The target is an SCP2 domain-containing protein from Chloroflexota: MVTVTERAAQLLKEIQEGQEESAGKVVRLVSRGDRFEFAFDERREDDQVIQSGDTDVLLVGTDVSELLGDATIDSQDTPTGPRFTLSTQGESPA

The starting antibody Fv, with residues numbered sequentially along each chain, was: VH: QVQLVQSGAEVRKPGASTKVSCKASGYIFTSDYIHWVRQAPGQGLEWMGIIKPSNGATTYAQKLQGRVTMTRDTSTSTVYMELSSLRSEDTAVYYCARDIFLPPGDAFVIDYWGQGTLVTVSS VL: QSVLTQPSSVSGTPGQRVTISCSGSSSNNDIDDINWYQQLPGTAPKLLIYGNDYRLSGVPDRFSGSKSGTSASLAISGLQSEDEADYYCAATDLSLGAEVFGGGTKLTVL

Here is the predicted structure of the unmutated complex.
């Protein structure tokens, strides 16, 4: 199951508000080979839909959910601003 | 697929400015960071700075403070690097590059590079 | 100001194991995870290893990274002629939010 922290959810809302191509769409976590990316997409029947308040902030397809298992999308503060991170649950989280 | 396509080679005189563009495609432009790195002929890689496209925030290498400006245009998914008061030692290939998406930690990891733009400074 | 030091050159013969060192020097000691890049002649750098020892998919398993303290190492076992390239280490100075590259190491395959 993919979890999104409140900090990361706020950033996802800002991404949706900041681009015209996002009209009527939500951010989707997509698999691109051995990496993940964000893309704008419409909701599908079997998606995990992550909400912050009453806003959809992330879509995760079943194929991506199975690849990730238990995972968290968070953000880290940097001197240039926040940036998204992905962590997976394991025996020794770093 | 992720692509970073840079503007073409330039020749400039000392004291002039150069502005290199880098157009991103294949991902959400505002979800990530773009670095600029240069390489003088026969020399190593030199990090120049980073820009956050969502809000335009920047951090520059201390050596280049006052001469470098990085900007972006979210409507065209393009970042720009402008270097002023050019000197012959600024002759280099200039790369834009994307930080790895969703890293496991707080360190930068540069994984997608543009093709490079040669800027030659000669009198 | 953070500095990463690499030897200027390393050489080996096909089949050998070679190592390239990367030593951190910083007034604030904020350098952590080391990334490794390969640059073939006339091309942009290519990420091989990040986070000290995480090898990217598609990178041969004869490439490996390690770190001990402020020193990191890229090892290439079973050296092949196509490994002849320049190699760079890099790290983030977390206090400045800046990336630092080492000076680069030219690997020659004899």

Every structure and every effect on binding described here was computed, not measured.

## Variant 1: VH Ala57→Val

Predicted binding after VH Ala57→Val was worse than that of the starting design, which remained the working design. Both alanine and valine at this CDR-H2 position rested against target Thr80, so the extra bulk found no new partner. Despite gains elsewhere, CDR-H3 lost contacts with target Phe38, Gln76 and Leu86, suggesting that the branched side chain disturbed the overall fit.

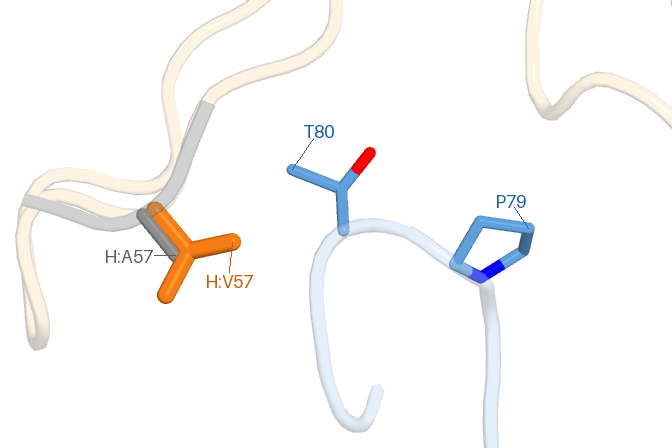
VH Ala57→Val beside target Pro79 and Thr80, with the old side chain gray, the new one orange and target residues blue. Here and below, any dashes link polar atoms that lie close in one sampled model; only those that persist from model to model count as bonds in the text.

## Variant 2: VH Phe29→Leu + VH Thr59→Gly

The model estimated that these edits diminished binding, and they were dropped. In CDR-H1, VH Phe29 had only grazed target Gln19, and leucine made no lasting contact. In CDR-H2, glycine gave up the hydrogen bond from VH Thr59 to target Thr80. That loss was a plausible cost, although neither edit was tested alone.

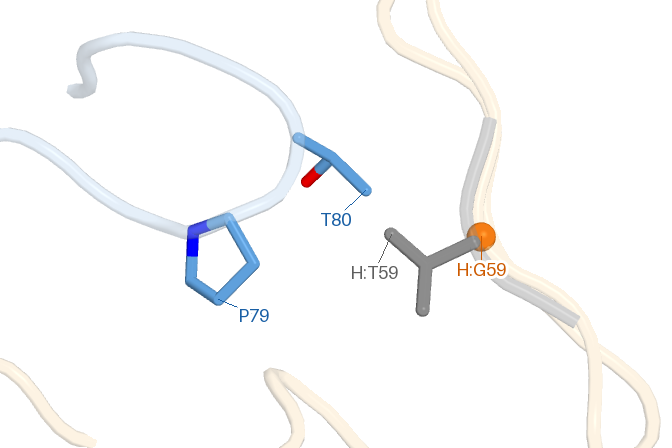
VH Thr59→Gly near target Pro79 and Thr80.

## Variant 3: VH Pro103→Tyr

With VH Pro103→Tyr in CDR-H3, the binder was predicted to hold the target more firmly, and the edit joined the working design. Proline had made a backbone hydrogen bond with target Leu86, which tyrosine merely brushed. The benefit may have been indirect, since removing proline frees the backbone: VH Ile100 gained a backbone hydrogen bond to target Arg83, and VH Leu102 traded target Phe84 and Thr85 for Phe36.

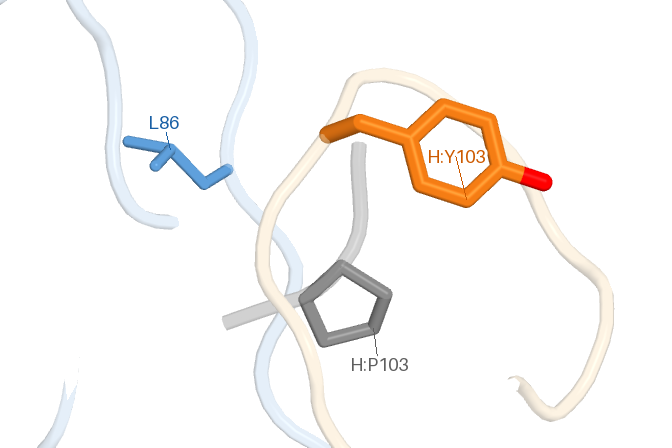
VH Pro103→Tyr near target Leu86, with the old binder laid onto the new pose.

## Variant 4: VH Tyr27→Glu

When introduced into CDR-H1, VH Tyr27→Glu severely impaired modelled binding and was discarded. Tyrosine had only skimmed target Glu37 and Phe38, yet with glutamate the binder could not be placed reliably. The ring may have supported the loop, or the new charge may have repelled target Glu37.

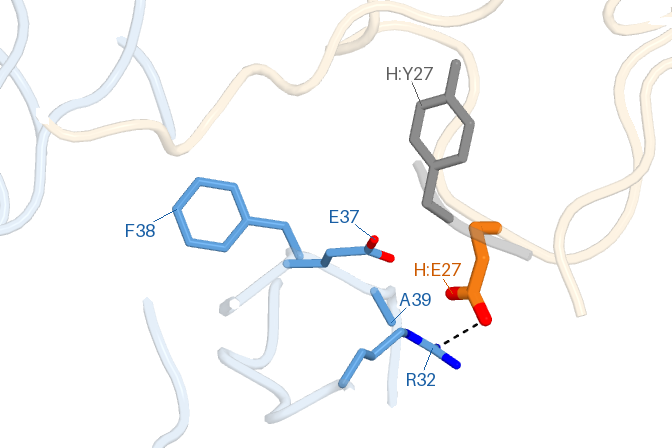
VH Tyr27→Glu with target Arg32, Glu37, Phe38 and Ala39.

## Variant 5: VH Ser31→Asn + VH Asp111→Tyr

This pair was expected to come out far behind the working design and was not kept. Asparagine in CDR-H1 lay against target Phe38, as serine had. In CDR-H3, tyrosine still touched target Arg35 but replaced aspartate's salt bridge with a hydrogen bond. Losing the charge pair probably hurt, though the asparagine could have contributed.

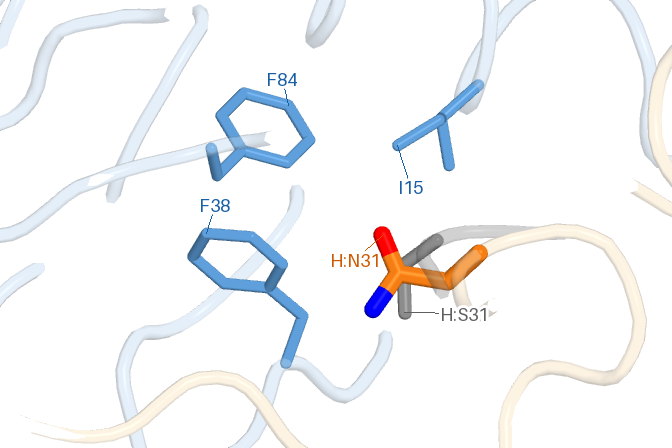
VH Ser31→Asn among target Ile15, Phe38 and Phe84.

## Variant 6: VH Lys52→Tyr

Computed binding after VH Lys52→Tyr was better than that of the working design, so the edit was carried forward. The CDR-H2 lysine had hydrogen-bonded to the backbone of target Pro82, whereas tyrosine packed against that residue. Aromatic rings pair well with proline rings, which may have been worth more than a bond from a flexible lysine.

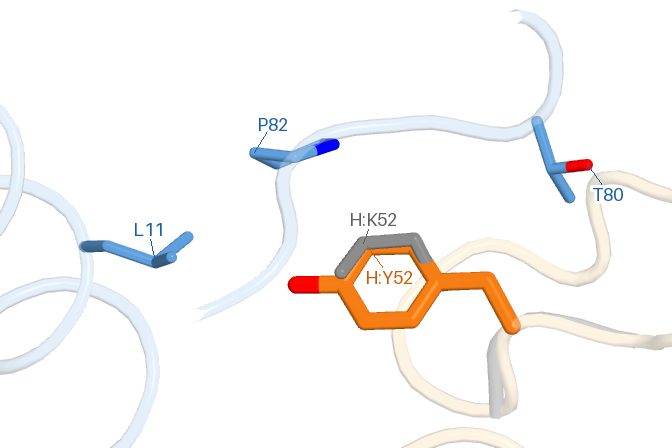
VH Lys52→Tyr with target Leu11, Thr80 and Pro82.

## Variant 7: VH Asp32→Tyr + VH Asp106→Val

The model estimated that these edits weakened binding, and the working design stayed unchanged. VH Asp32 in CDR-H1 had no steady partner, while tyrosine hydrogen-bonded to target Glu37 and the Phe38 backbone. Valine in CDR-H3 kept a backbone bond to target Arg83 and added packing against Gln76. However, VH Phe101 lost its packing with target Phe36, Thr85 and Leu86, perhaps outweighing those gains.

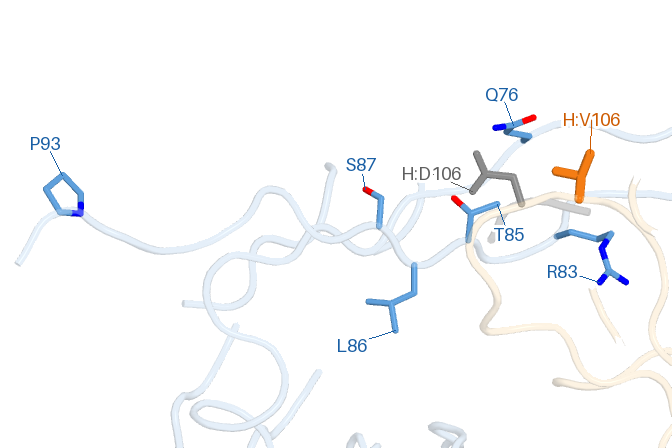
VH Asp106→Val near target Gln76, Arg83, Thr85 and Leu86.

## Variant 8: VH Thr30→Ile

With VH Thr30→Ile, the binder was predicted to hold the target about as firmly, and the edit was not adopted. This CDR-H1 position exchanged a hydrogen bond to target Gln19 for packing against target Ile15, Gly18 and Gln19, at the end of a helix. The two effects apparently balanced.

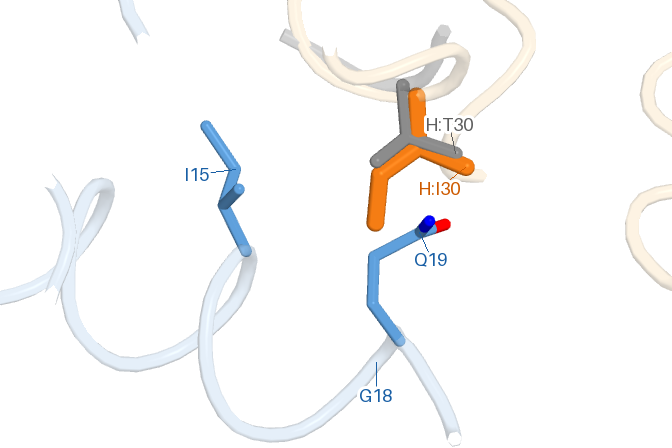
VH Thr30→Ile beside target Ile15, Gly18 and Gln19.

## Variant 9: VH Tyr33→Asn + VH Tyr52→Asp

Introduced together, these edits greatly impaired predicted binding and were rejected. VH Tyr33 in CDR-H1 had lain along target Thr80 through Arg83, hydrogen-bonding to the Gly81 and Pro82 backbones, while VH Tyr52 covered target Pro82. No dependable pose emerged, presumably because small polar side chains could not replace those broad aromatic surfaces.

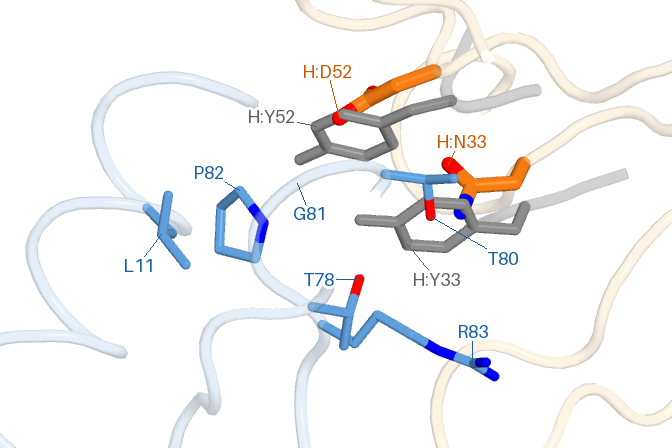
VH Tyr33→Asn + VH Tyr52→Asp around target Thr80, Gly81, Pro82 and Arg83.

## Variant 10: VH Asp106→Asn

VH Asp106→Asn was expected to come out level with the working design, which kept its aspartate. Asparagine lost the backbone hydrogen bond to target Arg83 and leaned on target Gln76 instead. The negative charge at this position therefore seemed dispensable.

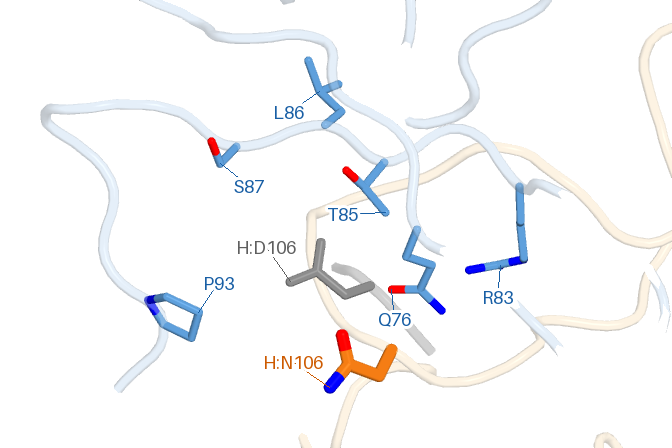
VH Asp106→Asn near target Gln76, Arg83, Thr85 and Leu86.

## Variant 11: VH Tyr33→Arg

Modelled binding after VH Tyr33→Arg was far worse than that of the working design, so tyrosine stayed. The binder could not be positioned with confidence, even with VH Tyr52 intact. Arginine might have repelled target Arg83, but losing the ring's fit along target Thr80 through Arg83 would explain both this result and variant 9.

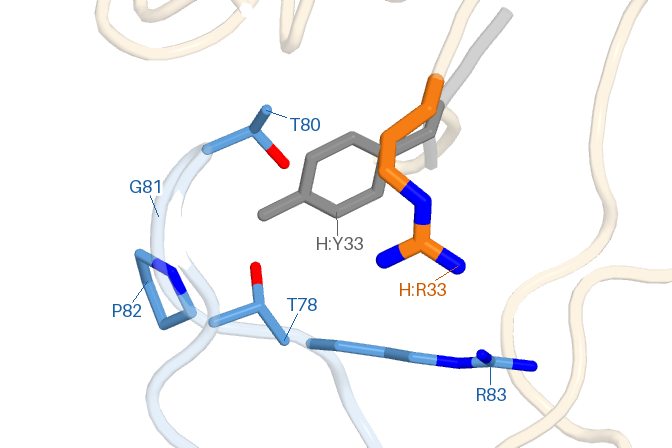
VH Tyr33→Arg with target Thr80, Gly81, Pro82 and Arg83.

## Variant 12: VL Leu56→Ile

The model estimated that VL Leu56→Ile left binding essentially unchanged, and leucine was retained. In CDR-L2, leucine had touched target Asp34 and Arg35, while isoleucine reached only Arg35. Neighbouring VL Ser57 also lost a hydrogen bond to target Asp34, suggesting that these Asp34 contacts counted for little.

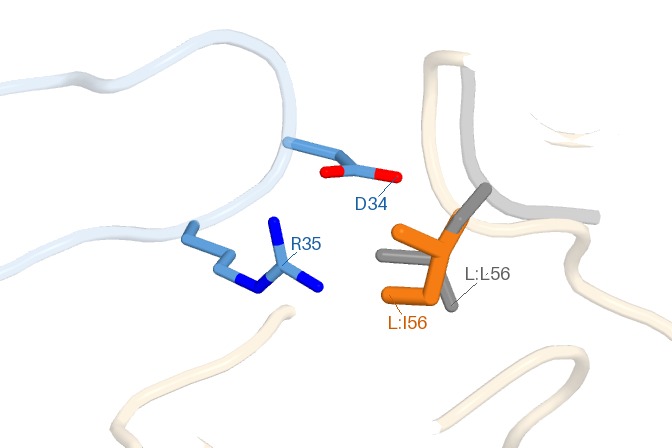
VL Leu56→Ile beside target Asp34 and Arg35.

## Variant 13: VL Leu56→Ile + VL Leu96→Glu

With these edits, the binder was predicted to grip the target about as tightly, and neither was kept. Isoleucine behaved as in variant 12. In CDR-L3, leucine and glutamate alike scarcely reached target Pro79, so that position was probably too peripheral for a new charge to matter.

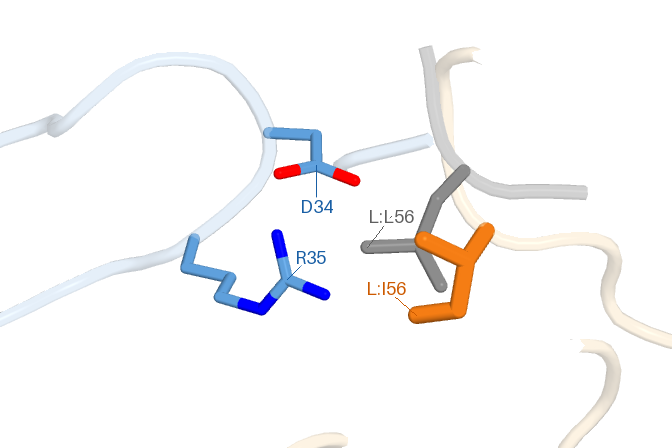
VL Leu56→Ile with target Asp34 and Arg35.

## Variant 14: VH Phe101→Val + VH Asp106→Val

When introduced into CDR-H3, these edits improved computed binding, and both entered the working design. VH Phe101 had contacted target Leu29, Phe36, Phe38 and Phe84 through Leu86. Valine touched only target Glu37 and Phe38, though VH Leu102 now also reached Phe38. VH Val106 traded a backbone bond to target Arg83 for packing against Gln76. The contacts did not readily explain the gain, and neither edit could be credited alone.

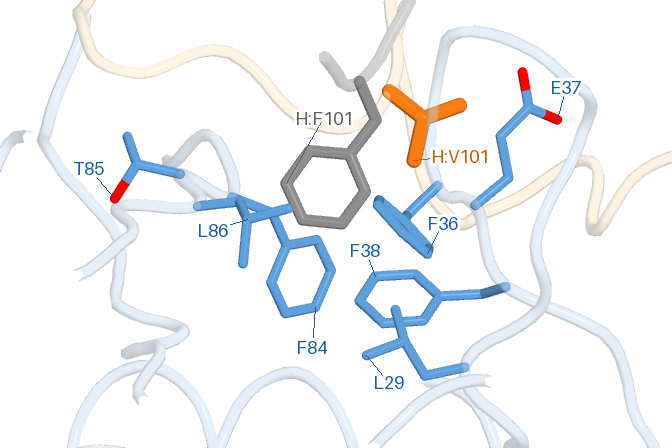
VH Phe101→Val among target Leu29, Phe36, Glu37, Phe38, Phe84 and Leu86.

## Variant 15: VH Thr30→Ile + VH Asp32→Tyr

This pair was expected to come out ahead of the working design and was adopted. VH Thr30 had contacted only target Gln19, whereas isoleucine spanned Ile15, Gly18 and Gln19 and bonded to Gln19 through its own backbone. VH Tyr32 replaced an unengaged aspartate, hydrogen-bonding to target Glu37 and the Phe38 backbone.

The isoleucine had been neutral in variant 8, and the tyrosine part of a setback in variant 7. They may have needed each other, or the smaller VH Val101 may have accommodated the tyrosine better.

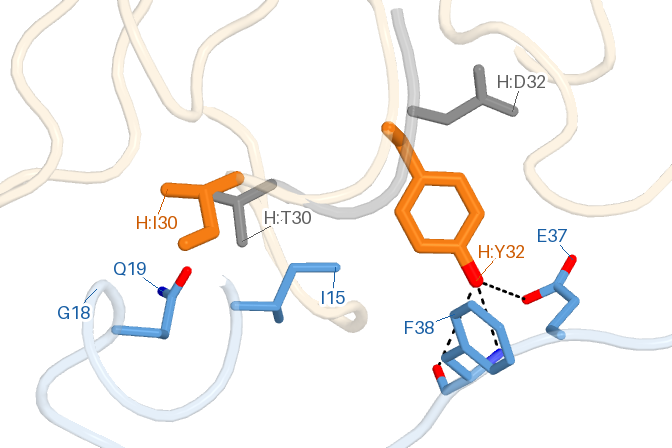
VH Thr30→Ile + VH Asp32→Tyr with target Ile15, Gly18, Gln19, Glu37 and Phe38.

## What the target wants from a binder

The best design was variant 15, predicted to bind far better than the start. It carried VH Thr30→Ile + Asp32→Tyr + Lys52→Tyr + Phe101→Val + Pro103→Tyr + Asp106→Val, with VL unchanged.

Its sequence was: VH: QVQLVQSGAEVRKPGASTKVSCKASGYIFISYYIHWVRQAPGQGLEWMGIIYPSNGATTYAQKLQGRVTMTRDTSTSTVYMELSSLRSEDTAVYYCARDIVLYPGVAFVIDYWGQGTLVTVSS VL: QSVLTQPSSVSGTPGQRVTISCSGSSSNNDIDDINWYQQLPGTAPKLLIYGNDYRLSGVPDRFSGSKSGTSASLAISGLQSEDEADYYCAATDLSLGAEVFGGGTKLTVL

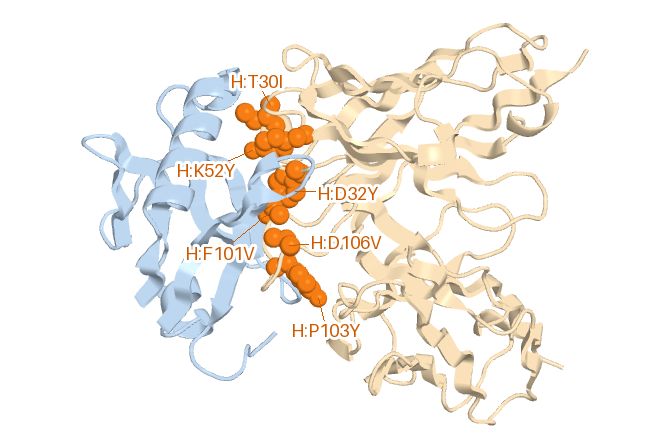
The final complex, with the target pale blue, the binder pale orange and side chains that differ from the start as orange spheres.

The predictions favored an interface carried mainly by VH. Around target Thr80 through Arg83, they preferred aromatic rings at VH Tyr33 and Tyr52, a small VH Ala57 and probably a hydrogen-bonding VH Thr59. Opposite charges were paired, with VH Arg98, Asp99 and Asp111 meeting target Glu37, Arg83 and Arg35, respectively.

Against the target's strands, the predictions favored compact nonpolar VH Val101 and Val106, adopted as a pair, alongside VH Leu102 and Tyr103. In that setting, they also favored nonpolar VH Ile30 against the target helix, together with VH Tyr32 bonding to target Glu37.

They argued against charged replacements for VH Tyr27 or Tyr33, extra bulk at VH Ala57 and, less certainly, giving up the VH Asp111 salt bridge.